A nanobody against a jacalin-type lectin domain protein

The target was a jacalin-type lectin domain-containing protein from Sistotremastrum.

Target sequence: MSELSGIFEYQPLPPNHSIYARFNIGSLSFEYTGSISSHSGNNIPLSSQYATVYFNNFGELIGQSTFQGTIGTIDRLTVEIKLSSGVLIRALLSSTYFPAAEIGGVGSWRLIQSSGTSIHSQAPED

Starting nanobody, numbered sequentially along the chain: QVQLQESGGGLVQPGGSLRLSCAASGTTLSLLGLGWYRQAPGKERELVASILYDGTTNYAESVEGRFTISRDNVKNTLYLQMNSLKPEDTAMYYCRDLIRQSWGQGTQVTVSS

Predicted structure:
């Protein structure tokens, strides 16, 4: 099992209606963009600078997968997103988030090689 | 995985102070979030305080103003300064890595006359 650190964003309102996560290793970034198709609970957007992806091999960070997750779990301070591939994304919130949101949908991974130029933040160097 | 070892518990009189420590080892990755939990006899484990890598903190209402959580990112050590201790603070105190959801073994705090 492997880990990468990154960011997580939850933007449940139109036009976005999405989740986004990005994880970096060296000059590579793995981005997951998910479209929310089922949603209940809290719709206040948030972001976290403290996210981790758990996976067994890099082949799991490619292509499409469905997701299901909770925003505001574990003491109202955690995001947990499970992908159909078995990949797990967790993020830590800076303050309690209540009521929780339950979300599901479909998303895909995109692999990006950075040359030191940031889309949102700089990728880690080798 | 990450290994967490608590220390600093003991017996103290009401109104006294203790400082708990939690040493983290077994990983080269940054510890994004750490927390102190406690479990009194017959009760569930509850969050006491949490701190993120950037220093952002959260406290349970019952300890706010009396307890201070802090961390040393260089030493990978988590602290809990406990002041104005009350008998109801008696519990086993646990350190937790919040992102990995792993636990330490615990250290006993007993507040009695």
């Amino acid at each position: 099992m492997s880990e990468l650190s990154g960011i997580f964003e939850y933007q449940p309102l139109p036009p976005n209606h999405s989740i986004y996560a990005r994880f970096n290793i060296g000059s590579l970034s793995f981005e997951y963009t998910g479209s929310i198709s089922s949603h209940s609970g809290n719709n206040i957007p948030l972001s976290s600078q403290y996210a981790t992806v758990y996976f067994n091999n890099f082949g799991e960070l490619i292509g499409q997968s469905t997701f299901q997750g909770t925003i505001g779990t574990i003491d109202r301070l955690t995001v947990e997103i499970k992908l159909s591939s078995g990949v797990l994304i967790r993020a830590l919130l800076s303050s309690t988030y209540f009521p929780a949101a339950e979300i599901g949908g479909v998303g895909s991974w995109r692999l990006i090689q950075s040359s030191g130029t940031s889309i949102h933040s700089q990728a880690p160097e080798d | 995985q990450v290994q967490l070892q608590e220390s600093g518990g003991g017996l103290v009189q009401p109104g006294g102070s203790l400082r708990l420590s939690c040493a983290a080892s077994g990983t080269t990755l940054s510890l994004l979030g750490l927390g102190w939990y406690r479990q009194a006899p017959g009760k569930e484990r509850e969050l006491v305080a949490s701190i993120l890598y950037d220093g952002t903190t959260n406290y349970a209402e019952s300890v706010e103003g009396r307890f201070t959580i802090s961390r040393d990112n260089v030493k990978n050590t988590l602290y809990l300064q406990m002041n104005s201790l009350k008998p109801e603070d008696t519990a086993m105190y646990y350190c937790r890595d919040l992102i990995r959801q792993s636990w330490g073994q615990g250290t006993q705090v007993t507040v009695s006359s």

The structures and binding outcomes described here were all predictions, with no laboratory measurements behind them.

The first trial made two replacements in the binder's CDR2, Y53L and D54N, and the design was predicted to bind better. Leu53 rested against target Tyr50, as the tyrosine had. Asn54 kept a backbone hydrogen bond to Tyr50 but lost the aspartate's other bond to it, while binder Asn58 gained contact with target Leu77. The trial did not separate the two replacements, and both were carried into the new parent.

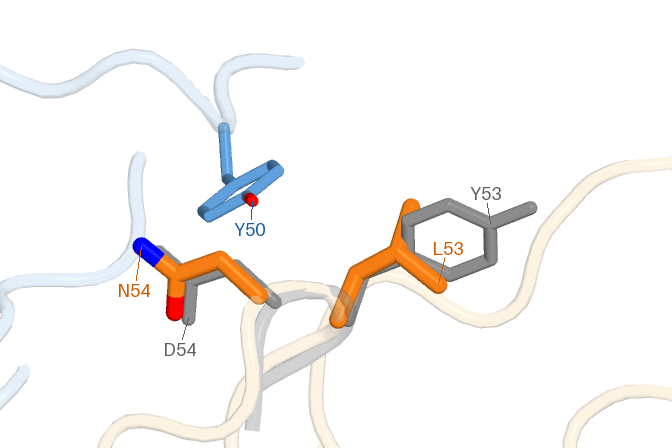
Y53L and D54N beside target Tyr50, with old side chains in gray, new ones in orange and the target in blue. The close-ups each come from a single predicted structure, whose polar contacts are dashed; some don't hold up in repeat predictions, and the text doesn't count them.

In the second trial, L29S in CDR1 improved predicted binding. Leu29 had lain against target Glu3, which the serine scarcely reached. A small polar group may have suited the surroundings of a carboxylate better than a hydrocarbon did, even at the cost of some contact. This design became the parent.

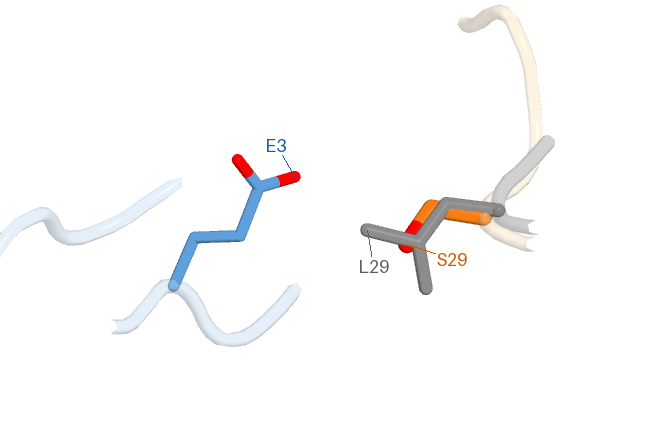
L29S near target Glu3.

The third trial paired L32R in CDR1 with Q101N in CDR3, and the result was predicted to bind far worse. Arg32 retained the leucine's contact with target Tyr50 and added hydrogen bonds to target Ser5, Thr52 and the Ala51 backbone. The shorter Asn101, however, lost the glutamine's hydrogen bond to target Glu80 and most of its contact with target Arg90. Binder Leu98 also came away from target Leu92. These losses, or the cost of stripping water from arginine, may have outweighed the new bonds. The parent was retained.

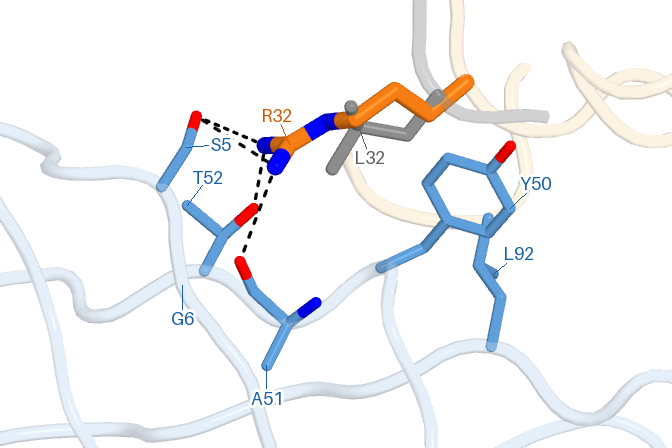
L32R among target Ser5, Tyr50, Ala51, Thr52 and Leu92.

G33L in CDR1 and T56S in CDR2 came next, giving a design predicted to bind much worse. In the parent, Gly33 had just grazed target Leu92 and Thr56 had rested on target Ser94. The variant sat differently on the target, with Leu33 against target Phe58 and Ser56 against target Ile25. Possibly the original arrangement had no room for a bulky side chain at position 33. Neither replacement was kept.

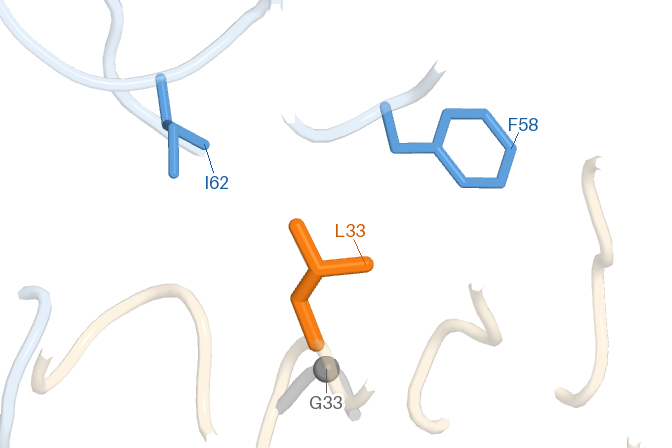
G33L near target Phe58 and Ile62, with the old binder overlaid on the new pose.

With L53M alone, the fifth trial left predicted binding about the same. Methionine lay against target Tyr50 as leucine had, suggesting that this contact accepted a straight nonpolar chain as readily as a branched one. Leu53 stayed.

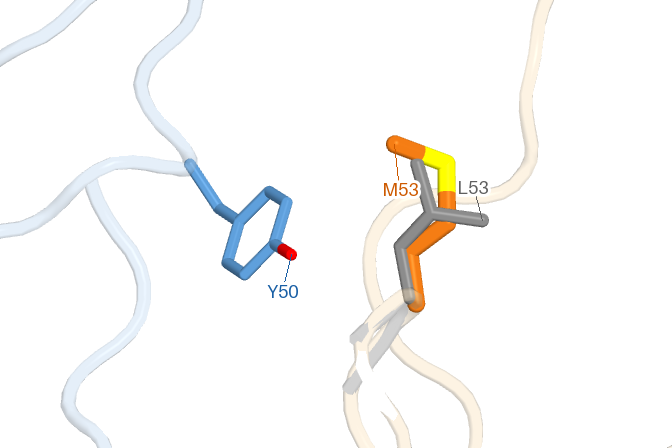
L53M beside target Tyr50.

The sixth trial introduced N58E in CDR2, and the nanobody was predicted to bind worse. In this parent, Asn58 only brushed target Leu77 and Thr96, whereas the glutamate settled against target Ser95. Elsewhere, binder Gln101 lost its hydrogen bond to target Glu80. Bringing a charge to this loop without a complementary partner may have been unfavorable, and the replacement was dropped.

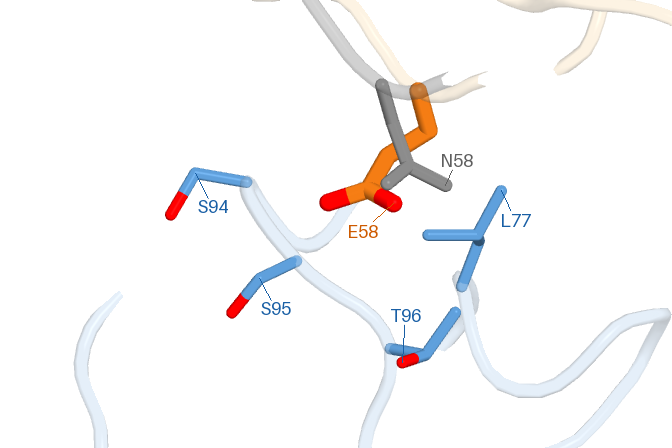
N58E with target Leu77, Ser94, Ser95 and Thr96.

Combining N54M in CDR2 with I99M in CDR3 made predicted binding far worse in the seventh trial. Met54 still touched target Tyr50 but lacked the backbone hydrogen bond, and binder Leu53 lost contact with that residue. Ile99 had nestled among target Thr52, Arg90, Ala91 and Leu92, with backbone bonds to target Tyr54 and Arg90. Met99 exchanged Ala91 for Ala51 and lost the bond to Tyr54. A side chain can thus influence bonds made by its backbone, although either replacement could have caused the decline. Both were discarded.

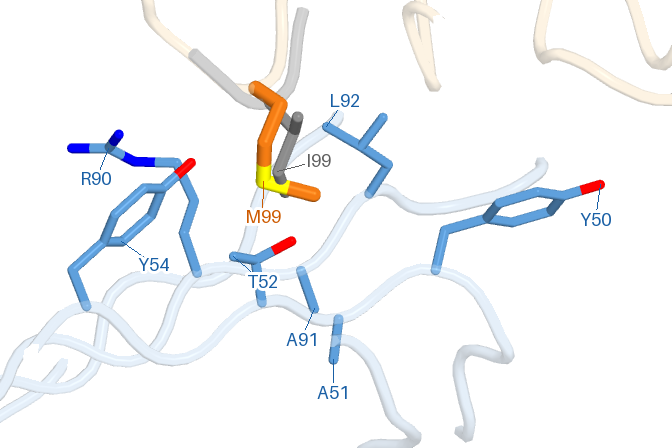
I99M among target Ala51, Thr52, Tyr54, Arg90, Ala91 and Leu92.

The eighth trial, T57A in CDR2 with Q101L in CDR3, yielded a design predicted to bind better. Position 57 had no persistent target contact before or after. Leu101 gave up the glutamine's hydrogen bond to target Glu80, remained against target Arg90 and gained contact with target Ile74. Isoleucine and the hydrocarbon stem of arginine are plausible partners for leucine, though an indirect contribution from Ala57 could not be excluded. Both replacements entered the parent.

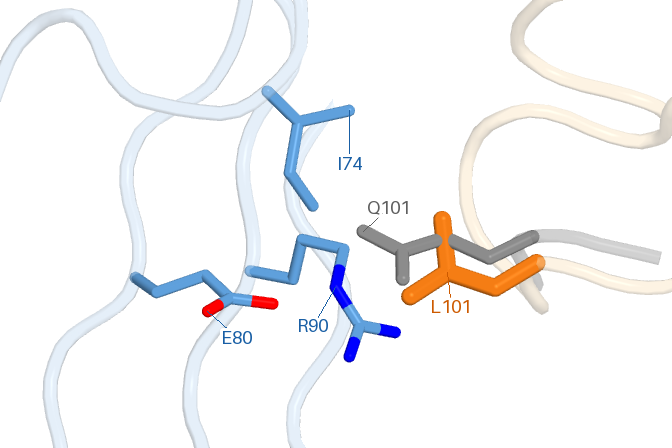
Q101L with target Ile74, Glu80 and Arg90.

The ninth trial joined L32A to R100D in CDR3, and this design was predicted to bind worse. Ala32 preserved contact with target Tyr50. Arg100 had formed a salt bridge with target Glu3, whereas Asp100 placed a negative charge near that carboxylate. Repulsion was a likely cost, apparently not repaid by the aspartate's new hydrogen bond to target Tyr54. The pair was not adopted.

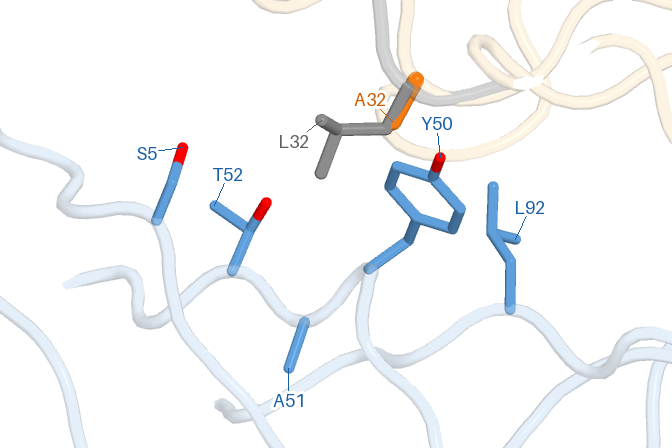
L32A near target Ser5, Tyr50, Ala51 and Thr52.

When S29L accompanied L52Y in the tenth trial, the design was predicted to bind far worse. Leu29 returned to target Glu3, reversing an earlier favorable replacement. In CDR2, Tyr52 kept the leucine's contacts with target Tyr50 and Leu92 and added a hydrogen bond to the target backbone at Leu93. However, binder Thr56 left target Ser94, and binder Asn58 lost both its contact with target Leu77 and its bond to the Ser94 backbone. The larger ring may have displaced the neighboring stretch of CDR2. The parent stood.

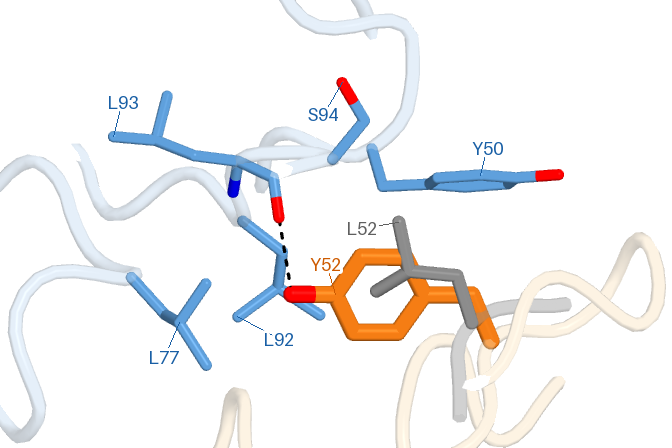
L52Y among target Tyr50, Leu77, Leu92, Leu93 and Ser94.

The eleventh trial combined S29N with R100D, and predicted binding became much worse. Ser29 had made no lasting contact, and Asn29 only skimmed target Glu3, Ser5 and Thr52. Asp100 lost the salt bridge to Glu3 and hardly reached target Tyr54 or Arg90. Both designs containing Asp100 had therefore declined, which implicated the charge reversal without isolating it. Neither replacement was carried forward.

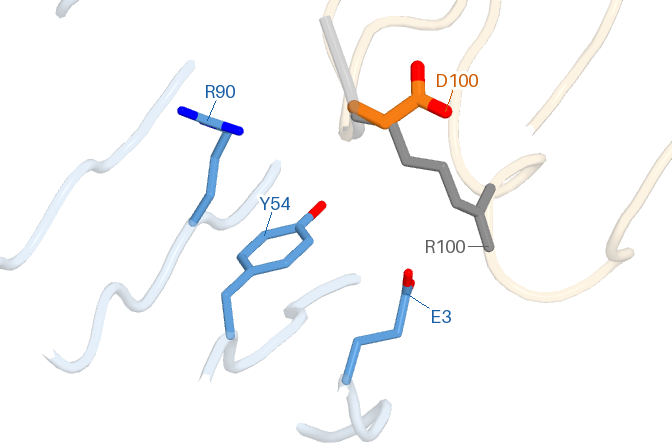
R100D with target Glu3, Tyr54 and Arg90.

A single CDR3 replacement, L98A, made up the twelfth trial, and the variant was predicted to bind far worse. Leu98 had rested against target Leu92. With alanine, the nanobody could not be placed reliably on the target, so no new contacts could be read. The leucine may have served as a hydrophobic anchor or supported the shape of the loop, and it was retained.

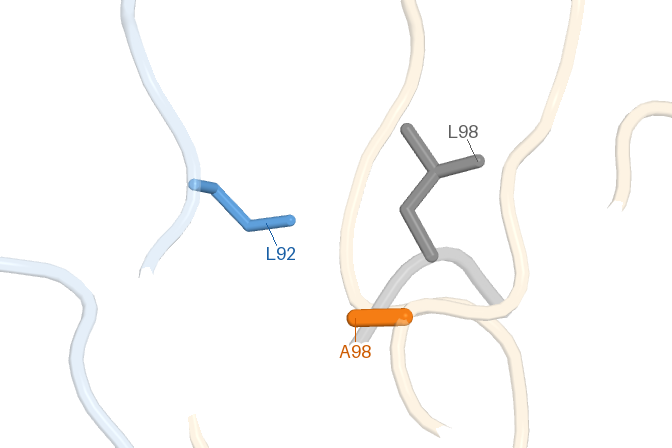
L98A and target Leu92.

In the thirteenth trial, a design bearing L32F and L53I was predicted to bind about as well as the parent. Both positions stayed against target Tyr50, and Phe32 also reached target Ser5 and Ala51. Binder Ser30 gained a hydrogen bond to Ser5, while binder Asn54 traded its backbone bond to Tyr50 for a side-chain bond. The broader contact brought no evident advantage, and the parent was unchanged.

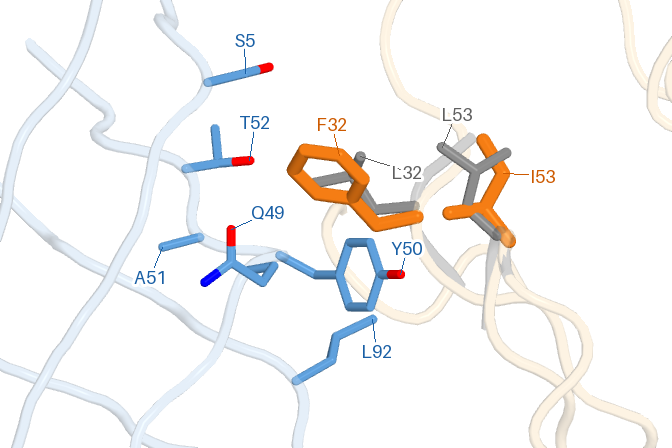
L32F and L53I near target Ser5, Gln49, Tyr50 and Ala51.

L32S, in the fourteenth trial, made little difference to predicted binding. Even this small polar residue maintained contact with target Tyr50, suggesting that position 32 did not need hydrophobic bulk. It also made Ala32 a less likely cause of the decline in the ninth trial. The parent kept Leu32.

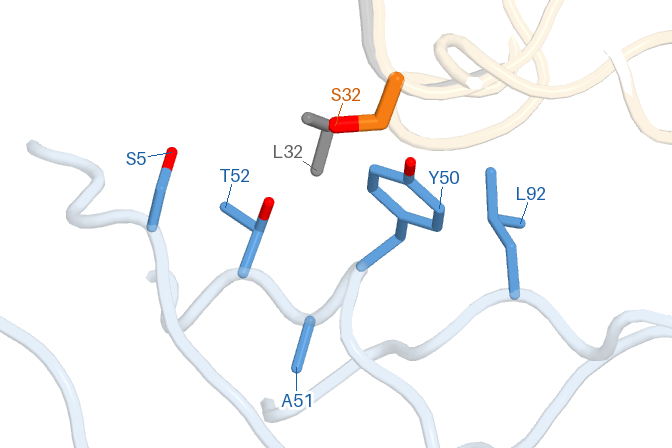
L32S with target Ser5, Tyr50, Ala51 and Thr52.

The fifteenth trial coupled G33L with R96W in CDR3, and the nanobody was predicted to bind much worse. Gly33 and Arg96 had lain at the edge of contact with target Leu92 and Ile74, respectively. The binder now adopted another pose, with Leu33 against target Phe58 and Leu111 and Trp96 lacking a stable partner. Both designs with Leu33 had shifted, consistent with a need for little bulk there, although each carried a second replacement. The pair was set aside.

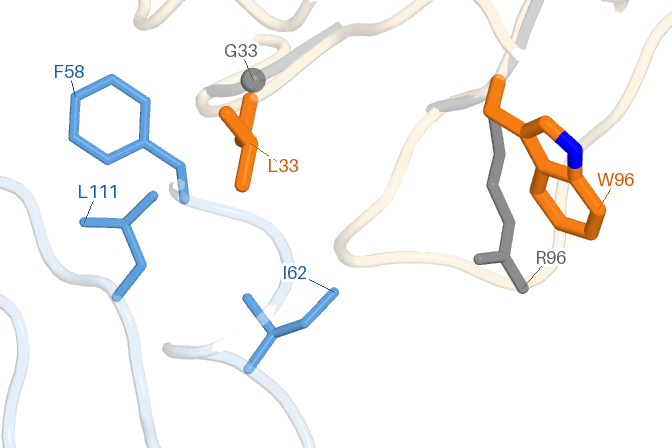
G33L and R96W with target Phe58, Ile62 and Leu111, the old binder overlaid on the new pose.

R100K was tested alone in the sixteenth trial and was predicted to bind worse. Lysine preserved the salt bridge with target Glu3, so the contacts did not explain the difference. The longer reach and broad, planar guanidinium group of arginine may have mattered in addition to its charge. Arg100 remained.

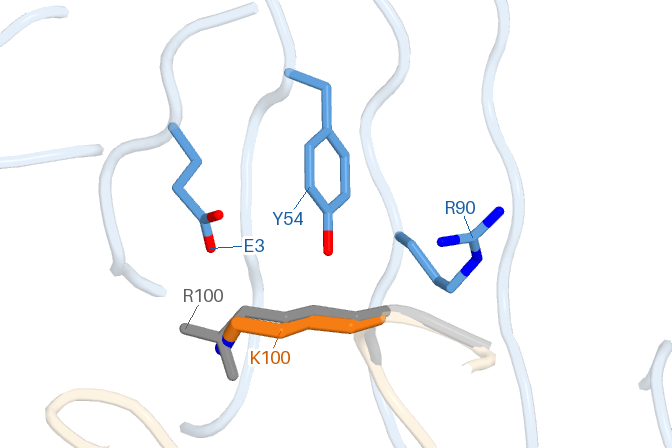
R100K near target Glu3, Tyr54 and Arg90.

The seventeenth trial brought in L32M and L52M, which together worsened predicted binding. Met32 kept contact with target Tyr50 and extended to target Ser5 and Ala51. Met52 touched target Tyr50 and Leu92 as leucine had, but binder Asn58 lost contact with target Leu77. Since position 32 had tolerated serine and phenylalanine, a poorer fit at position 52 seemed the likelier cause. Neither methionine was kept.

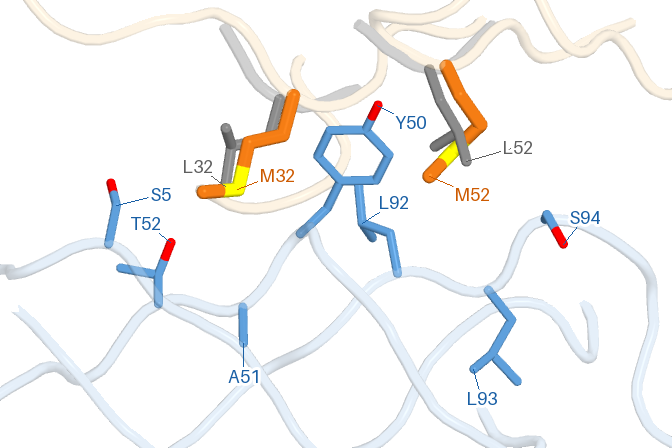
L32M and L52M among target Ser5, Tyr50, Ala51 and Leu92.

With L53K and N54D, the design in the eighteenth trial was predicted to bind much like the parent. Lys53 lay against target Tyr50, perhaps using its methylene chain in place of leucine's hydrocarbon surface. Asp54 preserved the asparagine's contact and backbone hydrogen bond with the same residue. The parent was left as it was.

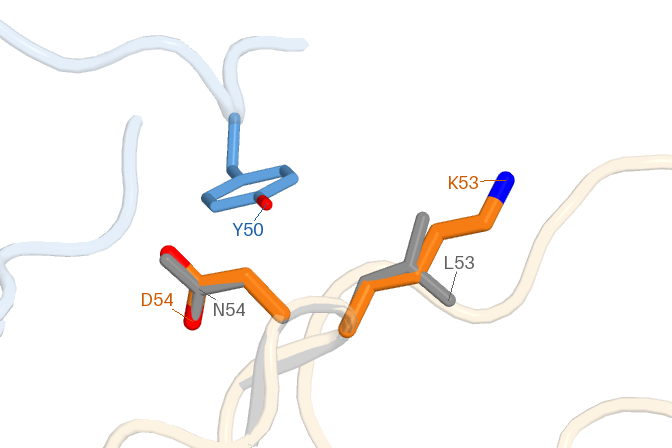
L53K and N54D beside target Tyr50.

The nineteenth trial made N54D alone, and predicted binding was essentially unchanged. Asp54 kept the backbone bond to target Tyr50 and regained the side-chain bond seen in the starting design, without evident benefit. This suggested that the gain in the first trial had owed more to Y53L, although the surrounding sequence had since changed. Asn54 was retained.

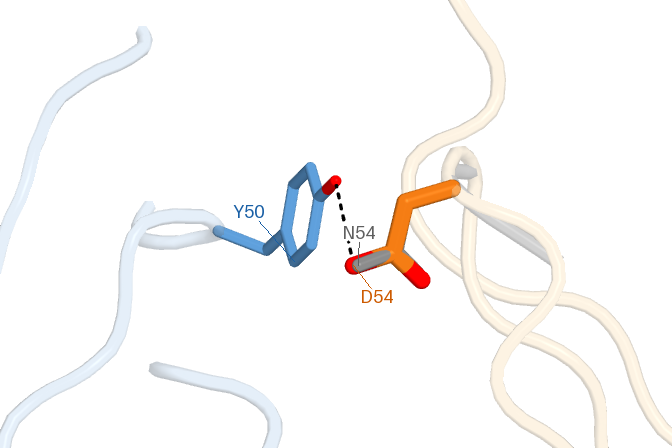
N54D beside target Tyr50.

The best design overall came from the eighth trial and carried L29S, Y53L, D54N, T57A and Q101L. It was predicted to bind far better than the starting nanobody, and its interface was modelled with confidence.

Final sequence: QVQLQESGGGLVQPGGSLRLSCAASGTTSSLLGLGWYRQAPGKERELVASILLNGTANYAESVEGRFTISRDNVKNTLYLQMNSLKPEDTAMYYCRDLIRLSWGQGTQVTVSS

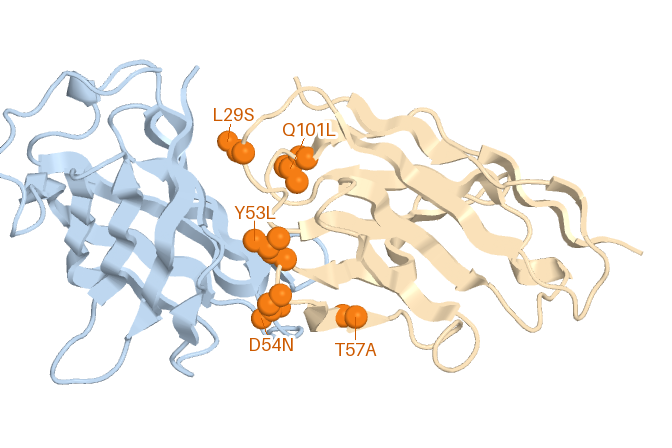
The final complex, with the target in pale blue, the binder in pale orange and side chains differing from the start as orange spheres.

The predictions favored a binder that laid branched aliphatic side chains from CDR3 on the target: Leu98 on target Leu92, Ile99 among target Thr52, Arg90, Ala91 and Leu92, and Leu101 against target Ile74 and Arg90. Backbone hydrogen bonds from Ile99 to target Tyr54 and Arg90 accompanied this packing. Near target Glu3, arginine was preferred at binder position 100, even over lysine, and serine was preferred to leucine at position 29.

In CDR2, the favored arrangement had Leu52 spanning target Tyr50 and Leu92, asparagine or aspartate at position 54 making a backbone bond to Tyr50, and Thr56 and Asn58 engaging target Ser94. Framework residues Tyr37 and Leu47 contacted target Asp75 but were never varied. Binder position 53 accepted leucine, methionine, isoleucine or lysine, and position 32 accepted leucine, phenylalanine or serine.

The predictions argued directly against trimming binder Leu98 to alanine or placing glutamate at position 58. Paired replacements argued, less certainly, against arginine at 32, bulk at 33, tyrosine or methionine at 52, methionine at 54 or 99, and aspartate at 100. On this surface, they favored preserving the nonpolar fit and the arginine salt bridge over simply adding hydrogen bonds.